Target, a DUF402 domain-containing protein from Spirosoma (possibly one domain of it): MSLSEKDKIAFERAYNDNGIFTYFGDVFEVLISEKAHIIKWENVVGMVGFKKDLYTIDTIGLDIFCDSNFQFTIYEETPRWFQFLHKSKIAIEEIPEHWEIDIAVPAFESKPTLVYDRQGRNLTEFIKDEYSALSPTIVERSISRIRNWFS

Starting binder, a 92-residue minibinder: QSLEDFANDPQLPRLAFFFMMSLVAAGEPDIEEDELDRRSARVVDRIVARLAAARGAGPEETRRARRAILVRFRELAREYRALARELKRERQ

Structure prediction before any mutation:
Amino acid sequence: MSLSEKDKIAFERAYNDNGIFTYFGDVFEVLISEKAHIIKWENVVGMVGFKKDLYTIDTIGLDIFCDSNFQFTIYEETPRWFQFLHKSKIAIEEIPEHWEIDIAVPAFESKPTLVYDRQGRNLTEFIKDEYSALSPTIVERSISRIRNWFS
Amino acid sequence: QSLEDFANDPQLPRLAFFFMMSLVAAGEPDIEEDELDRRSARVVDRIVARLAAARGAGPEETRRARRAILVRFRELAREYRALARELKRERQ
Repeated sequence: MSLSEKDKIAFERAYNDNGIFTYFGDVFEVLISEKAHIIKWENVVGMVGFKKDLYTIDTIGLDIFCDSNFQFTIYEETPRWFQFLHKSKIAIEEIPEHWEIDIAVPAFESKPTLVYDRQGRNLTEFIKDEYSALSPTIVERSISRIRNWFS
Repeated sequence: QSLEDFANDPQLPRLAFFFMMSLVAAGEPDIEEDELDRRSARVVDRIVARLAAARGAGPEETRRARRAILVRFRELAREYRALARELKRERQ
């Protein structure tokens, strides 16, 4: 049994990838639109995992909510995605070890998963509280995804 | 389509990729094969539980599927591990 050439190339790219994140113990740095943001892990409010339906593939996304109304989203294709997942699981004990595997199966199921909530809300409460507070720009980017979650 | 058929589903290489990249991220891309096999089994147990729940599969169907999926997953994980070892060597 052998990996396809495409699989090997993807693995090598991921292995060698410089990401948008830098880690300093209790904080991390993320580059969004070429701007650096320094975030304490304790200031992460919550995380929601979801699947983005892309024609023939199911890409995993993660909405990350932070204090001071700062929100960003990363995807399976984001450079250093796996490093972020690993570091987050170390920093936040409540994050399930294999949430990304759990959400990937079965394929093309679009239900969101509440990966972490600092307040311990259920998914419905979290979405109501945190997604309703998003800026109009963020809502515009996410609106069809969020609407599908409530239908 | 049977639960056992997931052993040939293109999603399985993708899940093995997730698993191995998680080990790479943790600084463990070349762990011992016995430990890789043990961790692979835990991951497969989660995959099979999710599939069985979604399909309403009974215990016997689940056990058959687990056996087939585990064989394939371990083969994929070992191939990724070999690639990770080669990439580590190239950096030295």

The site combines a largely hydrophobic helical face on the target, around Phe11, Tyr15 and Phe82, with acidic Glu76 and the stretch from His98 to Ala107. The binder's helix 2 lies across the middle, helix 3 follows that stretch, and helix 4 covers the target's N-terminal segment. All structures and binding effects here are predicted by computation, not measured. Mutations are always in the binder, and the starting design is the first running best.

## Design 1: positions 20 and 80

Met20 to Gln with Tyr80 to Trp leaves predicted affinity about level, so neither is kept. Gln20, in helix 2, still meets target Phe11. Trp80, in helix 4, retains the tyrosine's contacts with target Leu3 and Phe11 and also reaches Asp7, to no evident advantage.

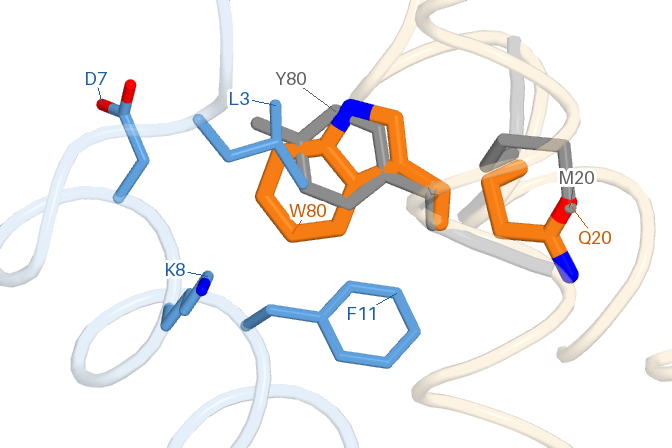
Tyr80 to Trp and Met20 to Gln near target Leu3, Asp7, Lys8 and Phe11, with old side chains gray, new ones orange and target residues blue. Throughout, dashed lines are the polar contacts of just the one model drawn; only those that persist from model to model count as bonds in the text.

## Design 2: positions 20 and 47

Met20 to Lys with Ile47 to Gly gives a predicted loss and is discarded. Lys20 stays against target Phe11, while glycine gives up the isoleucine's light contact with target Ile101 and Val105. Glycine may also loosen helix 3, though the charge beside Phe11 could contribute.

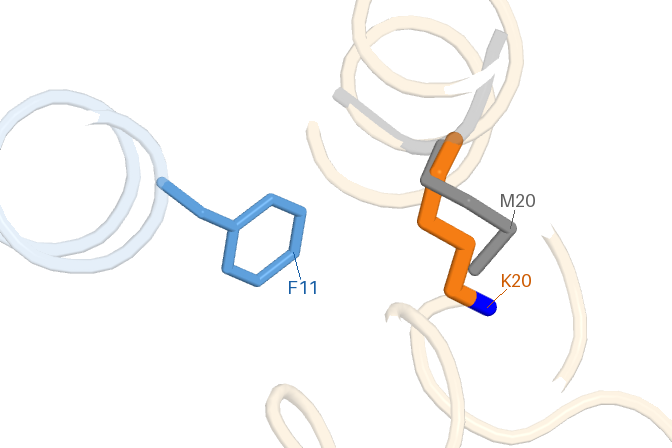
Met20 to Lys beside target Phe11.

## Design 3: positions 17 and 51

Phe17 to Arg with Leu51 to Glu is expected to enhance affinity, and this becomes the running best. In helix 2, Arg17 leaves target Phe82 but still lies along Ala10 and Phe11, and forms a salt bridge with target Glu76. Arginine plausibly suits this border between hydrophobic and acidic surface. Glu51, in helix 3, keeps target Val105 and adds Pro106.

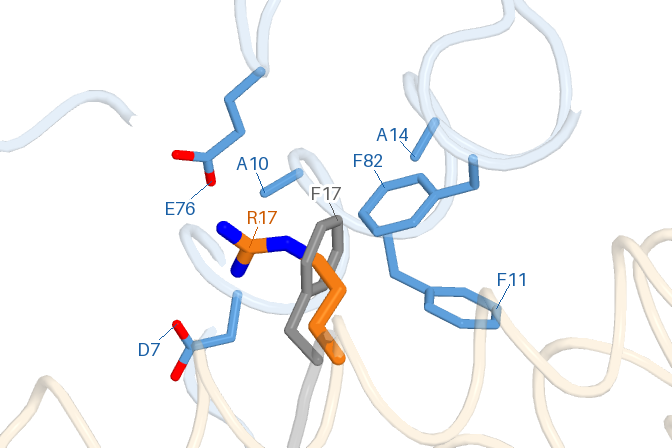
Phe17 to Arg among target Ala10, Phe11, Glu76 and Phe82.

## Design 4: positions 15 and 87

A predicted loss follows Leu15 to Ile with Leu87 to Met, and both are dropped. Ile15 keeps target Ile101 but loses Val105, and binder Phe18 also slips off Ile101. Met87 touches target Phe11, Glu12 and Tyr15 just as leucine does, so I suspect the β-branched isoleucine fits helix 2 less well.

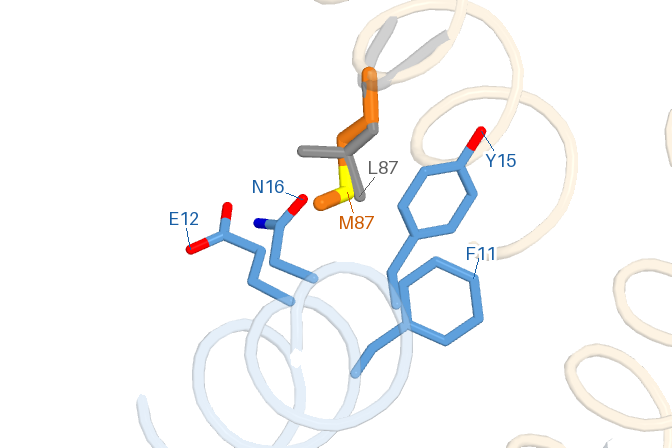
Leu87 to Met beside target Phe11, Glu12 and Tyr15.

## Design 5: positions 25 and 77

Ala25 to Leu with Ala77 to Val brings a predicted gain, and both join the running best. Leu25, in helix 2, presents a larger hydrophobic surface to target Phe82 and His86, and its backbone now hydrogen-bonds to His86. Position 77 has no stable target contact either way, making leucine the likelier cause, although valine could act within the binder.

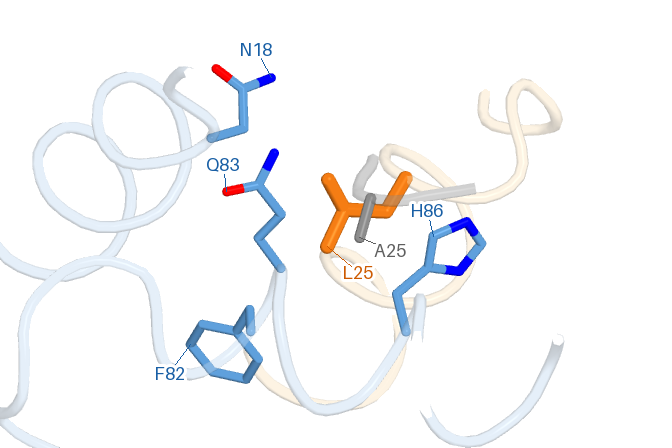
Ala25 to Leu near target Phe82, Gln83 and His86.

## Design 6: positions 72 and 80

Arg72 to Glu with Tyr80 to Ala is expected to reduce affinity sharply, so the running best stands. In helix 4, Glu72 keeps a hydrogen bond to the backbone of target Met1 but no longer rests against that residue. Ala80 only grazes target Leu3 and Phe11, and the binder shifts, perhaps because the ring's support is gone.

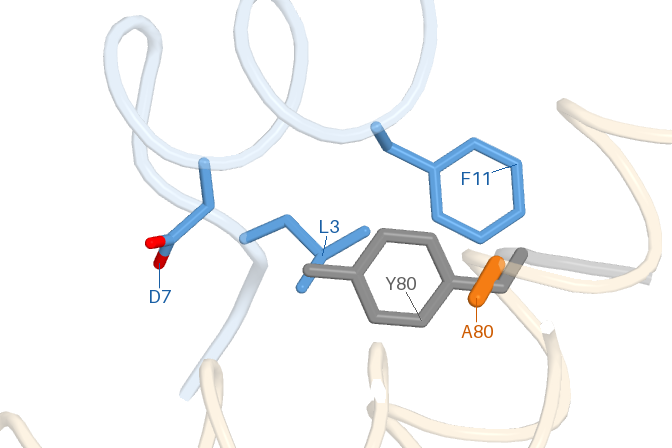
Tyr80 to Ala near target Leu3, Asp7 and Phe11.

## Design 7: positions 14 and 76

With Arg14 to Tyr and Leu76 to Phe, the predicted loss is large, and neither carries forward. In helix 2, Arg14 hydrogen-bonds to the backbone of target Asp58 and forms a salt bridge with target Glu76. Tyrosine hydrogen-bonds to both, but lacks the charge, which may be what matters. Binder Phe76 adds target Met1 to its Leu3 contact, while binder Arg72 loses its hydrogen bond to Met1.

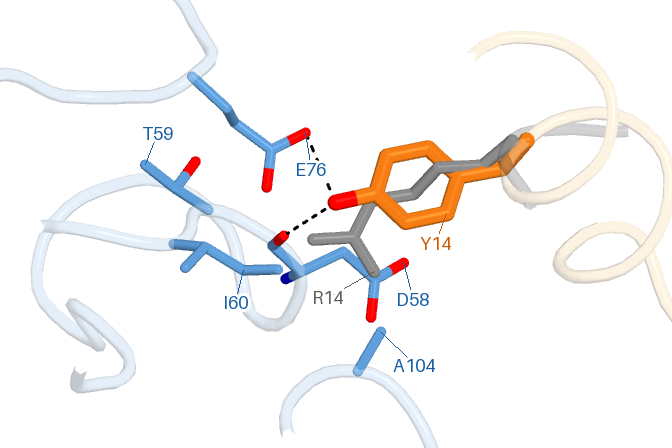
Arg14 to Tyr near target Asp58, Ile60 and Glu76.

## Design 8: positions 25 and 72

Leu25 to Phe with Arg72 to Ala makes little predicted difference and is not adopted. Phe25 stays on target Phe82, trading His86 for Arg80 and Gln83. Ala72 lets go of target Met1, but binder Pro13, Glu75 and Leu76 take up contact there. Arg72 thus looks dispensable, which points toward the missing ring in design 6.

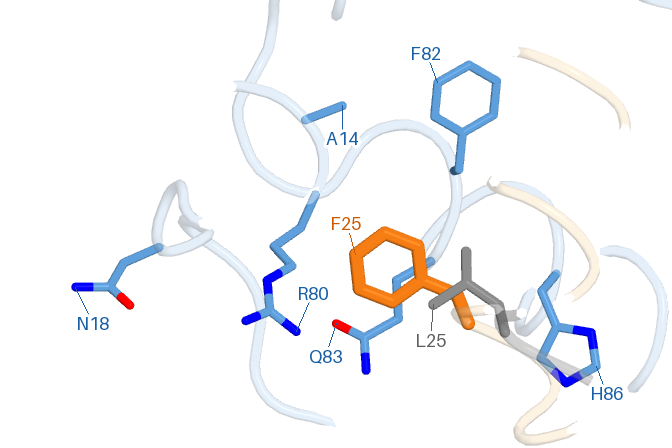
Leu25 to Phe near target Arg80, Phe82, Gln83 and His86.

## Design 9: positions 18 and 80

Phe18 to Gln with Tyr80 to Trp produces a large predicted loss and is set aside. From helix 2, Phe18 nestles among target Ile60, Glu76, Phe82, Glu100 and Ile101. Glutamine retains just Phe82 and a hydrogen bond to Glu76. Trp80 behaves as in design 1, where it is tolerated, so the underfilled pocket is the probable cause.

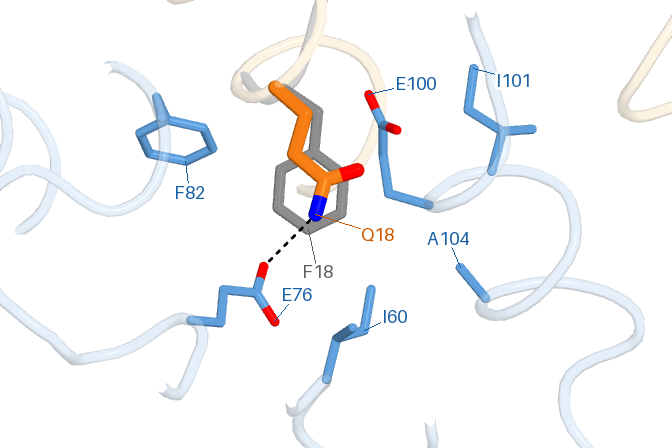
Phe18 to Gln among target Ile60, Glu76, Phe82, Glu100 and Ile101.

## Design 10: positions 18 and 91

Predicted affinity holds steady with Phe18 to Tyr and Arg91 to His, and the running best is unchanged. Tyr18 keeps a ring in the pocket, hydrogen-bonds to target Glu76 and Trp81 and reaches Leu85, but leaves Ile60 and Ile101, apparently an even trade. His91, in helix 4, stays against target Tyr15 and hydrogen-bonds to Asn16.

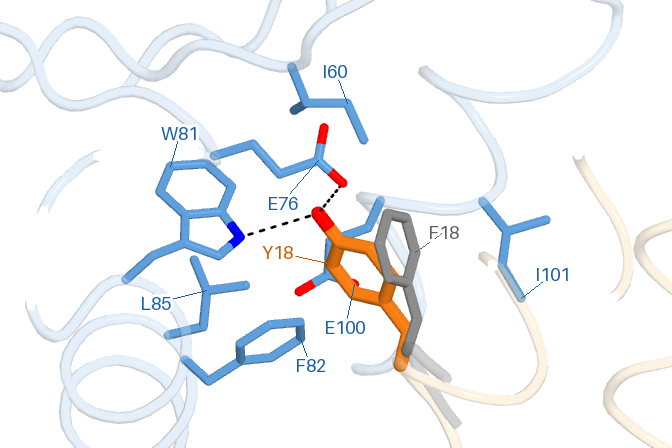
Phe18 to Tyr among target Glu76, Trp81, Phe82 and Leu85.

## Design 11: positions 6 and 18

Phe6 to Thr with Phe18 to Tyr is about neutral for predicted affinity and is not retained. Phe6, in helix 1, only brushes target Val105, so threonine has little to lose there. Tyr18 repeats its contacts from design 10, reinforcing the idea that either ring serves.

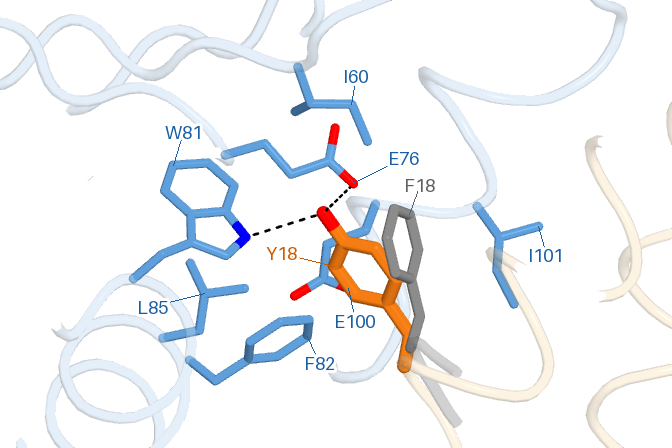
Phe18 to Tyr with target Ile60, Glu76, Trp81 and Phe82.

## Design 12: positions 17 and 91

Arg17 to Tyr with Arg91 to Ala should greatly reduce affinity, by prediction, and both are dropped. Tyr17 keeps target Phe11 and exchanges Ala10 for Phe82, while Ala91 loses target Tyr15, as does binder Ala84. Either removing charge near target Glu76 or uncovering Tyr15 could be responsible.

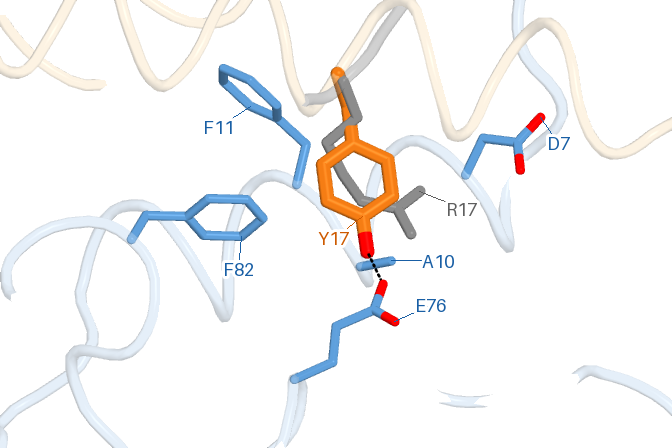
Arg17 to Tyr near target Ala10, Phe11, Glu76 and Phe82.

## Design 13: positions 17 and 87

Arg17 to Lys with Leu87 to Phe yields no clear predicted change, leaving the running best in place. Lys17 touches target Phe11 and Phe82, just as tyrosine does, so charge may count for more here than exact contacts. Phe87 covers the same target Phe11, Glu12 and Tyr15 as leucine.

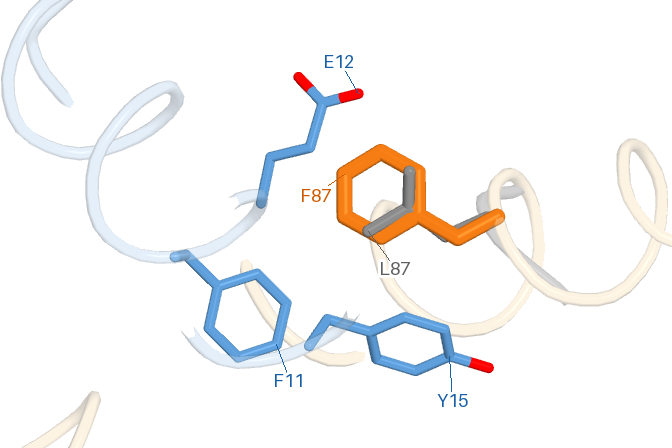
Leu87 to Phe beside target Phe11, Glu12 and Tyr15.

## Design 14: positions 14 and 46

For Arg14 to Gln with Arg46 to Tyr, the predicted loss is severe, and the pair is discarded. The binder cannot be placed reliably, so the new contacts are unknown. Arg46, in helix 3, normally lies against target His98 and forms a salt bridge with Asp102. Removing that charge along with Arg14's plausibly leaves the acidic surface unmatched.

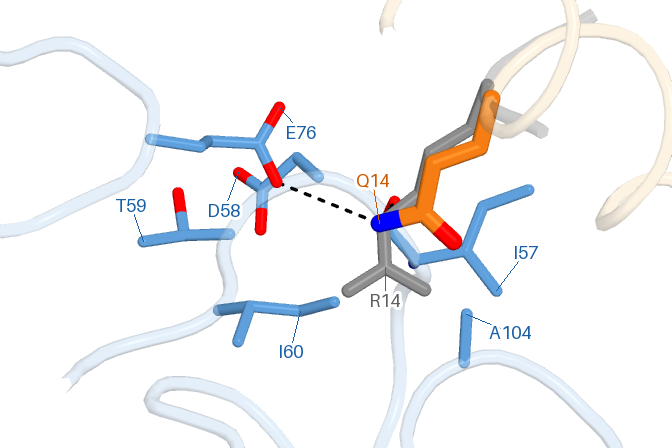
Arg14 to Gln near target Asp58, Ile60 and Glu76.

## Design 15: positions 18 and 80

Phe18 to Leu with Tyr80 to Val is expected to reduce affinity substantially, and neither is kept. Leu18 holds target Phe82, Glu100 and Ile101 but loses Ile60 and Glu76. Val80 still touches target Leu3 and Phe11, with less surface. Hydrophobicity alone seems insufficient at one or both positions.

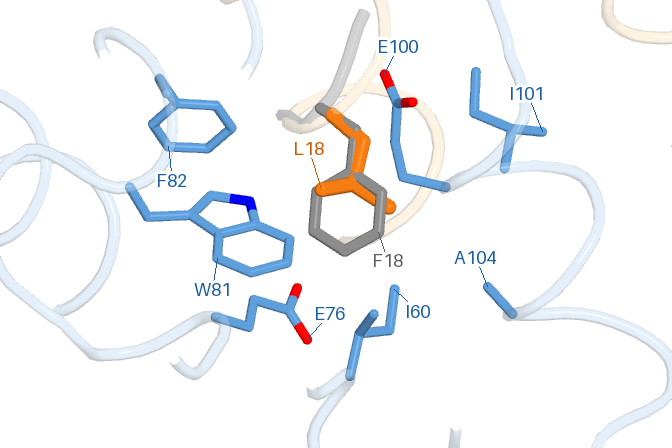
Phe18 to Leu among target Ile60, Glu76, Phe82 and Ile101.

## Design 16: positions 51 and 87

Glu51 to Leu with Leu87 to Phe barely moves predicted affinity, so the running best remains. Leu51 keeps target Val105 and releases Pro106, while Phe87 preserves the leucine's contacts. Since restoring Leu51 appears to cost little, Arg17 probably accounts for the predicted gain in design 3.

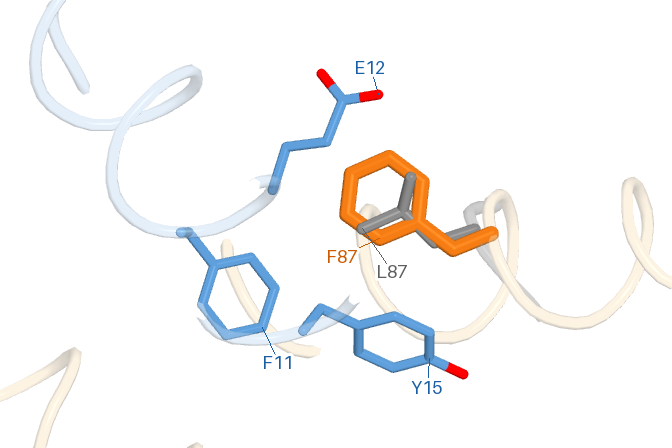
Leu87 to Phe against target Phe11, Glu12 and Tyr15.

## Design 17: positions 14 and 51

Arg14 to Phe with Glu51 to Lys incurs a large predicted loss and is not carried forward. Phe14 lies against target Asp58 and Glu76 but can supply neither hydrogen bond nor salt bridge. Lys51 loses target Pro106, and binder Arg50 loses its hydrogen bond to the backbone of target Val105. Every replacement of Arg14 accompanies a large predicted loss, which implicates it, though none is tested alone.

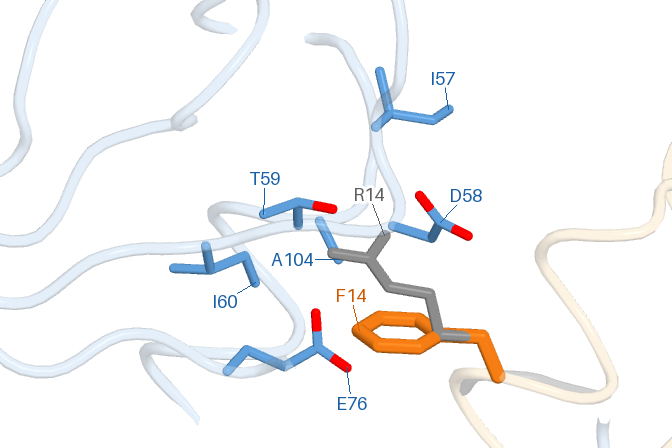
Arg14 to Phe near target Asp58, Ile60 and Glu76.

## What the target wants

The overall best is design 5: QSLEDFANDPQLPRLARFFMMSLVLAGEPDIEEDELDRRSARVVDRIVAREAAARGAGPEETRRARRAILVRFRELVREYRALARELKRERQ

It carries Phe17 to Arg, Ala25 to Leu, Leu51 to Glu and Ala77 to Val, giving a large predicted gain over the start and a confidently modelled interface.

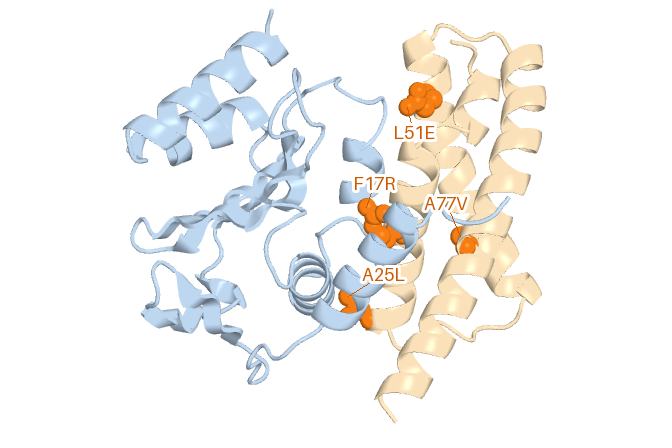
The final complex, with the target pale blue, the binder pale orange and side chains that differ from the start as orange spheres.

The predictions favor a binder with aromatic anchors flanked by positive charge. On helix 2, that means arginine at 14 for target Asp58 and Glu76, arginine or lysine at 17, phenylalanine or tyrosine at 18, and leucine or phenylalanine at 25 against target Phe82. On helix 4, they favor tyrosine or tryptophan at 80 over target Leu3 and Phe11, with leucine or phenylalanine at 87. Helix 3 contributes Arg46 and Arg50 around target Asp102, although Arg46 changes only alongside Arg14 and Arg50 is never varied.

Binder positions 6, 51 and 72 look more forgiving. The predictions argue chiefly against removing the charge at 14 or the rings at 18 and 80, and more tentatively against isoleucine at 15, glycine at 47, and tyrosine at 17 paired with alanine at 91.